An arginine on a helix of the target, a peroxiredoxin from Lactobacillales, lay where the heavy and light chains of an antibody Fv converged. All structures and binding effects described here were computed rather than measured, and experiments might show otherwise.

Target sequence: MKLVLGENGVELVHPAGNWHLKQTIGYSPVEALVASVAACSIYVYKNILENSGIAFELVDATVNYERDADKKAQPVSEITINFEMKVAAADQKKASRALRLIAPNCPVIQTLDASVVVEETVSFVD

Starting design: VH: QITLKESGPTLVKPTQTLTLTCTFSGFSLSERGVGVSWIRQPPGKALEWLALILSNDDVLNNPSLKSRLTVTKDTSKNQVVLTMTNMDPVDTATYYCARSDGDNRFDYWGQGTLVTVSS VL: DIQMTQSPSSLSTSVGDRVTITCRASQGTNNVLAWYQQKPGKAPKLLIYEVTKLQSGVASRFSGSGSGTDFTFTISSLQPEDVATYFCQQTSIDTSTFGQGTKLEIK

Here is the predicted structure of the unmutated complex.
């Protein structure tokens, strides 16, 4: 992977189009870290549900984060991910229980310092 | 220091209901991702997971025993209660309670209590 | 309903030897697997969790590996205090299942 400093900030070079790692024109480095946690969590959740025979549709996922204001660098301290899902009513309780298996199976979450809280939730829609 | 201790009757007659209490200290069921499990072990045999109660009040039961098991908690007393109906001599075992965390690993165990089911 | 089968059911070997115990799941798992040591008259002790992670305070001669349906527990150099029965445990969404155990003895 190659990164360059362009006219509008840092870019991650990609054949399909460079990623702008600057707020407003793209996502900041912190936001990219947070997005990578959410993306990994989506793939892991999909795999767990598929392996369990639960039919589902991911409508979207929303990720939010907090930074530790008490530290000079203000590192990410908490990441919350909500999955908006279509799942048959009979399977919804099992799909909710499966959330606790995401972190052990997500290499991105496992790379984070243990002090970083990652919380997953699911909302069901028709 | 985290400790757990099982208490209740050590002798039960067939068809009776067993009630066991797990009393613990050094952690709380108000902590996120924490739970308490019940596990049993017949003399000289393998461990069998019975049930889990989580801080969010979710209860998971061994599907082969689900109709016989009830698990409740009292967070203010640091207690979890297992109720198992219609006891049979095959249910003779040492019963453990254990702290569970997010992936249902059992990092702290009680000493266990032997429950004998005989007429 | 995942069944866990341990191999071997018993093992007798010498101090200093490498010990290998396996667990096989009847179907695919979510790679949430733990290993426990149990000495006679005692509660089980957690050694390994999440397949490969060493529990705090556990000696580094113990290790775990594997994925999917096949998991391995290893003692790199057997010590006299390692005489015990060893159990694996898998966790699924709704249940948790133990293997039947492997009794480890010293020749």
């Amino acid at each position: 992977m190659k990164l360059v400093l362009g006219e509008n900030g840092v870019e991650l070079v990609h054949p399909a189009g460079n990623w702008h790692l600057k707020q407003t024109i793209g996502y900041s480095p912190v936001e990219a870290l947070v997005a990578s946690v959410a993306a990994c969590s989506i793939y892991v959740y999909k795999n767990i549900l598929e392996n369990s025979g639960i039919a589902f549709e991911l409508v979207d996922a929303t990720v939010n984060y907090e930074r530790d204001a008490d530290k000079k660098a203000q590192p990410v301290s908490e990441i919350t991910i909500n999955f908006e899902m279509k799942v048959a009513a009979a399977d919804q309780k099992k799909a909710s229980r499966a959330l606790r298996l995401i972190a052990p199976n997500c290499p991105v979450i496992q790379t984070l310092d243990a002090s970083v809280v990652v919380e997953e939730t699911v909302s069901f829609v028709d | 220091q985290i400790t757990l201790k099982e208490s209740g009757p050590t002798l039960v007659k067939p068809t009776q209901t067993l009630t066991l209490t797990c009393t613990f200290s050094g952690f709380s069921l108000s902590e996120r991702g924490v739970g308490v499990s019940w596990i049993r072990q017949p003399p000289g045999k393998a461990l069998e997971w019975l049930a889990l109660i989580l801080s969010n009040d979710d209860v998971l039961n061994n599907p082969s025993l689900k109709s016989r098991l009830t698990v409740t908690k009292d967070t203010s007393k640091n207690q979890v209660v297992l109720t198992m109906t219609n006891m049979d001599p095959v249910d003779t075992a040492t019963y453990y309670c254990a702290r569970s965390d997010g992936d249902n690993r059992f990092d702290y165990w009680g000493q266990g209590t032997l429950v004998t089911v005989s007429s | 309903d995942i069944q866990m089968t341990q191999s071997p059911s018993s093992l007798s070997t010498s101090v200093g030897d490498r010990v290998t115990i396996t667990c096989r799941a009847s179907q695919g798992t979510n790679n949430v697997l733990a290993w426990y040591q149990q000495k006679p008259g005692k509660a089980p002790k957690l050694l390994i969790y999440e397949v490969t992670k060493l529990q705090s305070g556990v000696a580094s001669r113990f290790s775990g590996s594997g994925s999917g349906t096949d998991f391995t527990f290893t003692i790199s150099s057997l010590q006299p205090e390692d005489v015990a029965t060893y159990f694996c445990q898998q966790t699924s969404i709704d249940t948790s299942t133990f293997g039947q155990g492997t009794k480890l003895e010293i020749k």

Numbering ran sequentially along each chain, and residues not marked heavy or light belonged to the target. The arginine, R97, formed salt bridges with heavy D58 and light D94 and rested against heavy L60. Nearby, light I93 lay among I48, K94, R97, A98 and L101, while heavy R32 paired with E119 on a strand.

## Step 1: Light positions 30 and 92

Light N30G + S92I pushed predicted binding downward, and the starting design remained the running best. In CDR-L1, light N30 had leaned on L101 and made a backbone hydrogen bond to N105, while light S92 in CDR-L3 had only grazed R100 and L101. The variant could not be placed reliably. Glycine may have loosened its loop, or isoleucine may have crowded its neighbors.

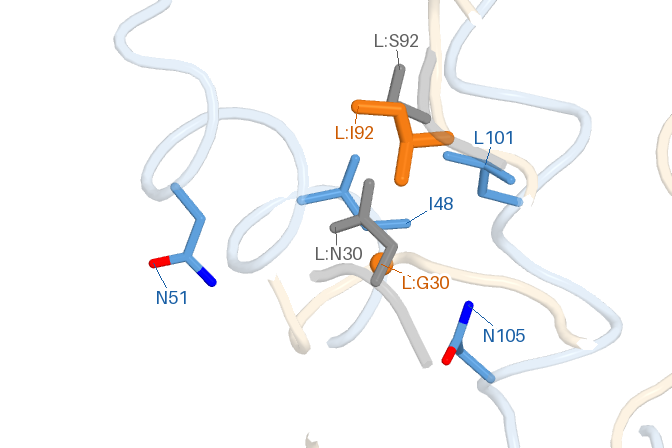
Light N30G + S92I near I48, N51, L101 and N105, with old side chains gray, new ones orange and target residues blue. Here and below, any dashes link polar atoms that lie close in one sampled model; a bond that most other predictions lack is treated as absent in the text.

## Step 2: Position 32 of each chain

If heavy R32Y + light V32P were made, binding would probably be severely compromised, so neither was kept. Tyrosine could not reproduce the salt bridge from heavy R32 to E119, and proline may have distorted the loop where light V32 had covered L101 and P104. No dependable pose emerged to test either explanation.

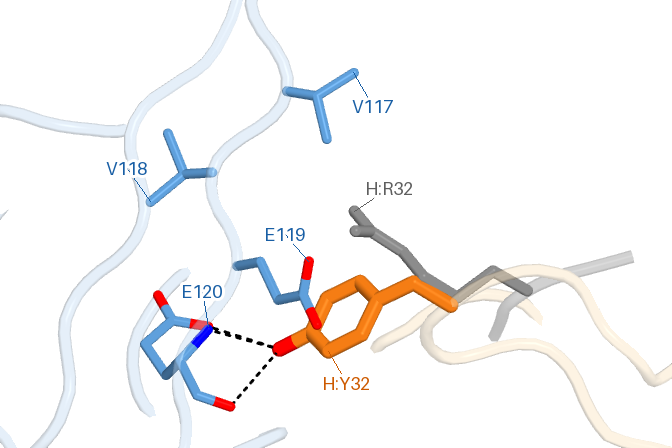
Heavy R32Y beside target V118, E119 and E120.

## Step 3: Heavy position 60

Compared with the running best, the binder carrying heavy L60K showed a loss of predicted affinity and was set aside. The CDR-H2 leucine had given R97 a nonpolar surface to lie against. The new contacts were uncertain, but repulsion between lysine and that arginine was a plausible cause.

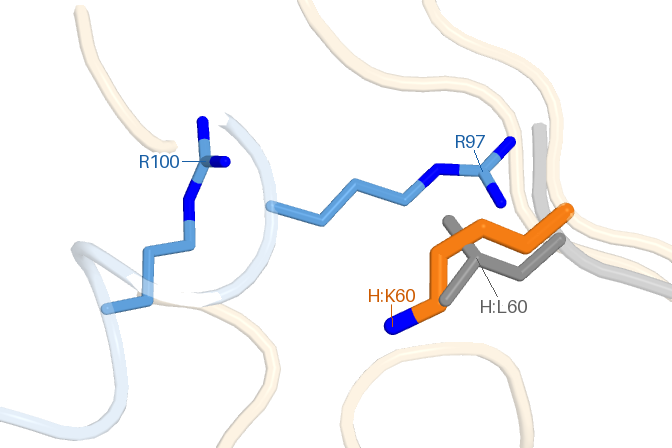
Heavy L60K with target R97 and R100.

## Step 4: Three aliphatic side chains

Heavy L60E + light V32L + light I93Y drove modelled binding sharply downward and was discarded. The original residues had all packed against the target's helical surface, light I93 most extensively. The larger light-chain replacements may not have fitted, although the variant had no trustworthy pose and no edit could be singled out.

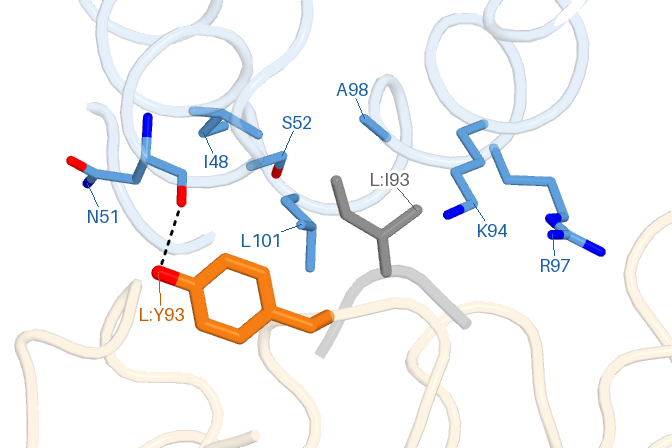
Light I93Y among target I48, K94, R97, A98 and L101.

## Step 5: Three aromatic replacements

Were heavy R32Y + heavy G102W + light I93Y introduced, binding would be expected to suffer greatly, so the starting design stayed. The set removed the charge facing E119 and added bulk both at light 93 and in CDR-H3, where heavy G102 had just brushed R100. Any of these changes might explain why no convincing complex was found.

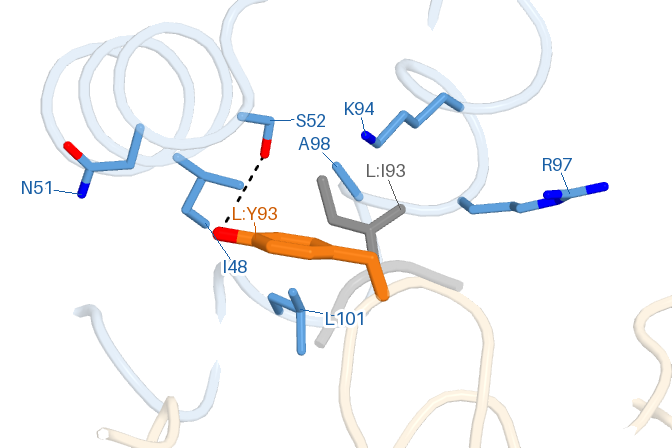
Light I93Y with target I48, N51, S52 and L101.

## Step 6: Light position 30

Relative to the running best, the binder carrying light N30Y showed a gain in predicted affinity and took its place. Tyrosine kept the L101 contact and the backbone hydrogen bond to N105, then reached farther to pack against I48 and hydrogen-bond to S52. Its ring probably covered hydrophobic surface that the short, polar asparagine had left exposed.

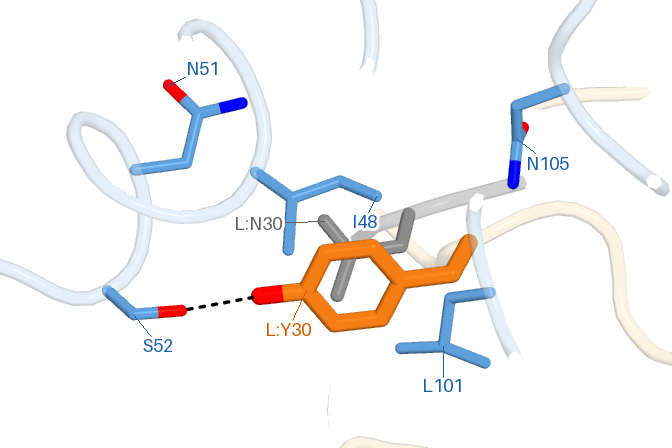
Light N30Y beside target I48, S52, L101 and N105.

## Step 7: Heavy 106 and light 30

Heavy F106P + light Y30D sent computed binding steeply downward and was dropped. Aspartate put a charge where the ring had met I48 and L101. Heavy F106 had made no lasting target contact, but proline could have reshaped CDR-H3. Both readings were tentative, since the binding arrangement was unresolved.

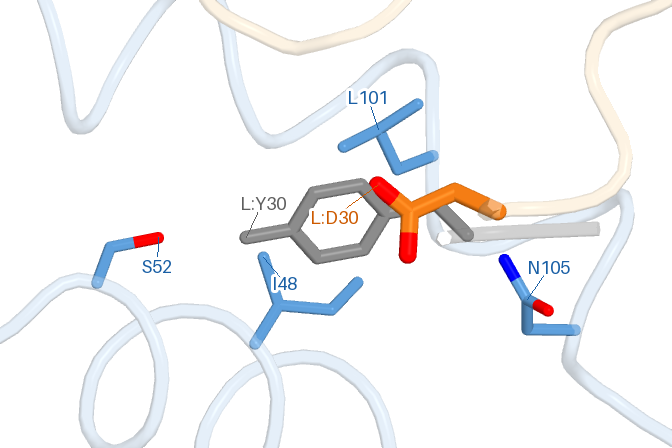
Light Y30D near target I48, S52, L101 and N105.

## Step 8: Two heavy-chain glycines

If heavy G33K + G102K were made, binding would probably improve, and both edits entered the running best. Heavy G33 in CDR-H1 had lacked a stable contact, whereas heavy K33 formed a salt bridge with E120 and a hydrogen bond to the backbone of V118. Heavy K102 found no steady partner, although nearby heavy N104 gained a hydrogen bond to the backbone of R100. Matching the acidic strand with positive charge was the simplest explanation, but neither lysine was tested alone.

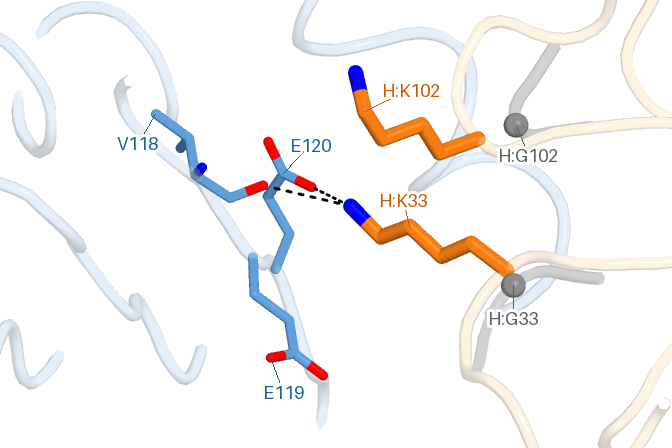
Heavy G33K + G102K with target V118, E119 and E120.

## Step 9: Light position 93

Against the running best, the binder carrying light I93F showed a large loss of predicted affinity, so isoleucine stayed. Phenylalanine retained most of the packing, reached S52 and made a backbone hydrogen bond to R100. However, it lost contact with R97, and neighboring light D94 lost its salt bridge to K94. The site apparently suited a compact, branched side chain better than a ring, consistent with both earlier variants containing light I93Y.

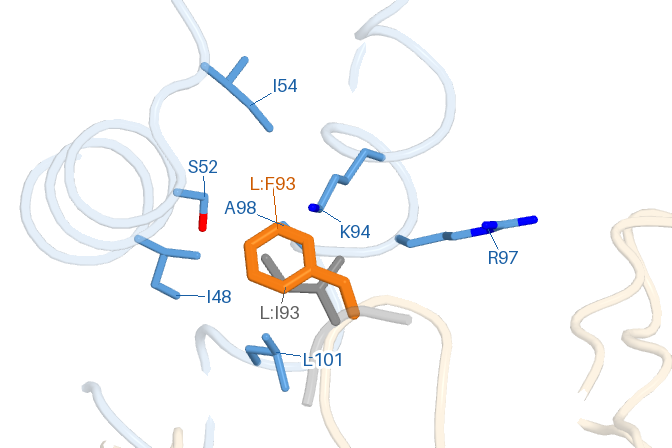
Light I93F among target I48, S52, K94, R97 and L101.

## Step 10: Heavy positions 60 and 106

Heavy L60I + F106S moved predicted binding downward and was not retained. Isoleucine lay against R97 as leucine had, and neither residue at heavy 106 engaged the target steadily. Elsewhere, heavy R32 gained a salt bridge to E78, heavy K102 replaced heavy N104 in hydrogen bonding to R100, and the bridge from light D94 to K94 disappeared. Removing the phenylalanine may have deprived CDR-H3 of internal support.

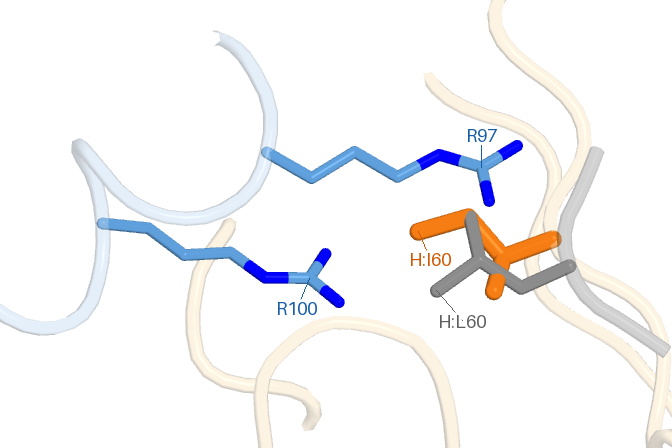
Heavy L60I beside target R97 and R100.

## Step 11: Two glutamates and a valine

With heavy R32E + heavy L60E + light Y30V, binding would probably be badly impaired, and the running best stood. No reliable pose was obtained. Glutamate at heavy 32 would presumably repel E119, and valine at light 30 lacked the ring that had spanned I48 and L101. Heavy E60 offered R97 an opposite charge but gave up leucine's nonpolar surface.

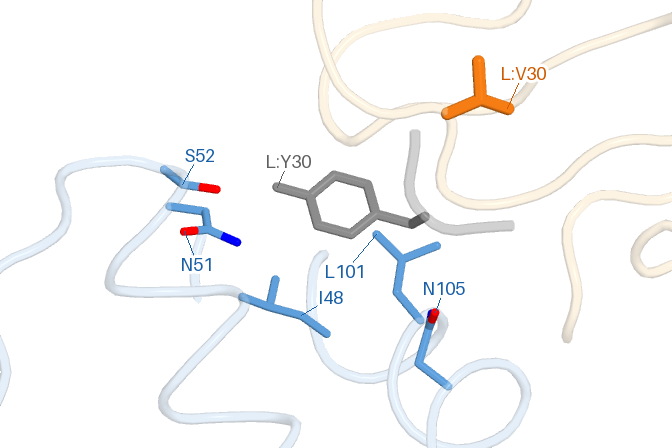
Light Y30V, laid onto the earlier design's pose, near target I48, S52, L101 and N105.

## Step 12: Light position 32

The binder carrying light V32W showed far lower computed affinity than the running best and was rejected. Valine by then packed only against P104, while tryptophan touched both L101 and P104. These contacts did not explain the loss, though the bulky ring may have strained the fit.

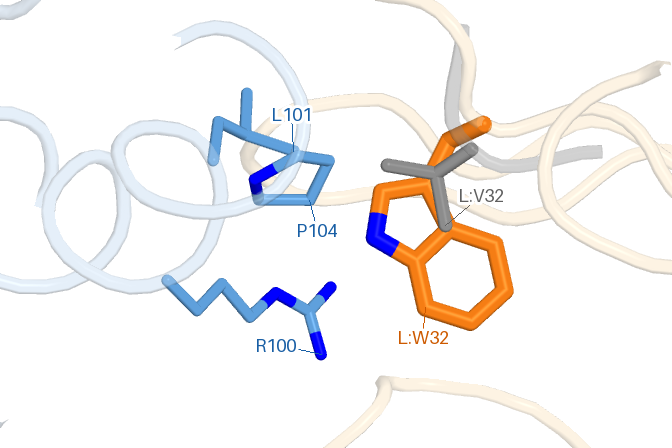
Light V32W with target R100, L101 and P104.

## Step 13: Heavy 52 and 104, light 30

Heavy L52N + heavy N104S + light Y30F left predicted binding essentially where it was, and the edits were not adopted. Phenylalanine lost the S52 hydrogen bond but kept the I48, L101 and N105 contacts and added N51. Heavy 52 still only skimmed R100, and heavy S104 let go of that arginine as heavy D103 took over. Heavy R32 gained a salt bridge to E78, while light D94 lost its bridge to K94. The ring at light 30 seemed to matter more than its hydroxyl, although opposing effects could have cancelled.

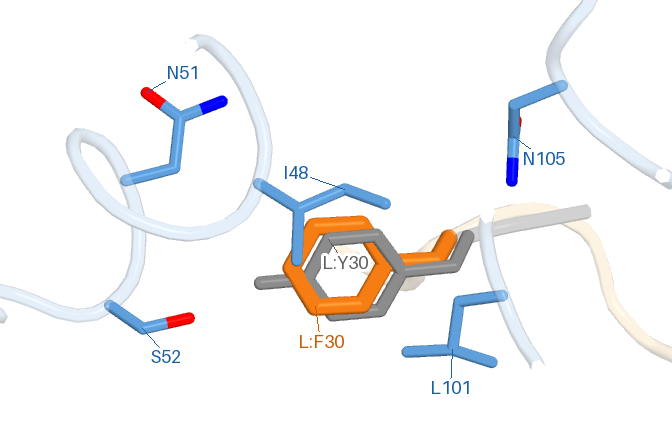
Light Y30F beside target I48, N51, S52, L101 and N105.

## Step 14: Heavy 36 and 60, light 94

If heavy V36G + heavy L60I + light D94E were made, binding would be expected to improve, and all were carried forward. The longer glutamate kept the R97 salt bridge and the packing against K94, and added packing against R97, but no longer paired with the charge of K94. Heavy I60 stayed against R97, while heavy 36 had no persistent target contact before or after. Heavy R32 gave up packing against E119 and gained a salt bridge to E78. Closer enclosure of R97 may have helped, but no edit was isolated.

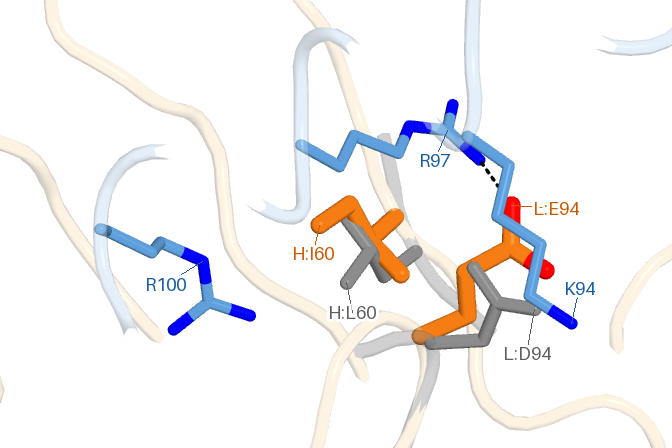
Light D94E + heavy L60I with target K94, R97 and R100.

## The resulting design

The best design overall combined heavy G33K + V36G + L60I + G102K with light N30Y + D94E. Its interface was modelled with confidence, and its predicted binding was far better than at the start.

Final design: VH: QITLKESGPTLVKPTQTLTLTCTFSGFSLSERKVGGSWIRQPPGKALEWLALILSNDDVINNPSLKSRLTVTKDTSKNQVVLTMTNMDPVDTATYYCARSDKDNRFDYWGQGTLVTVSS VL: DIQMTQSPSSLSTSVGDRVTITCRASQGTYNVLAWYQQKPGKAPKLLIYEVTKLQSGVASRFSGSGSGTDFTFTISSLQPEDVATYFCQQTSIETSTFGQGTKLEIK

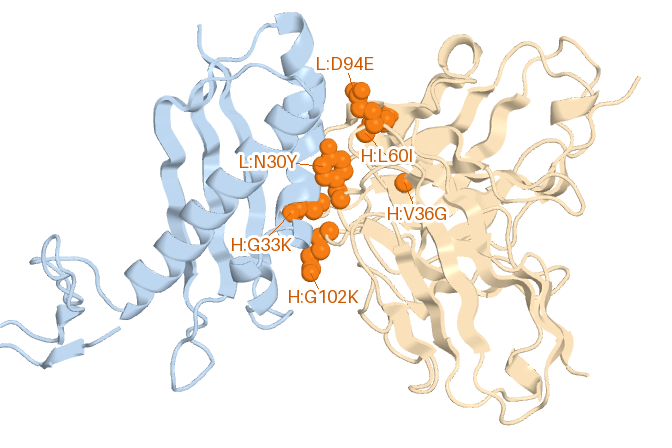
The whole final complex, with the target pale blue, the binder pale orange and side chains that differed from the start as orange spheres.

On the target's hydrophobic helical surface, the predictions favored side chains of particular sizes: isoleucine at light 93, a small valine at light 32 against P104, and an aromatic ring at light 30 over I48 and L101. Around R97 they favored acidic residues at heavy 58 and light 94, with leucine or isoleucine at heavy 60. Facing E78, E119 and E120, they favored positive charges at heavy 32 and 33.

The clearest things to avoid were aromatic bulk at light 32 or 93 and lysine at heavy 60. Removing the charge at heavy 32, the ring at light 30 or the phenylalanine at heavy 106 also accompanied weaker predicted binding, though that evidence came from combined edits.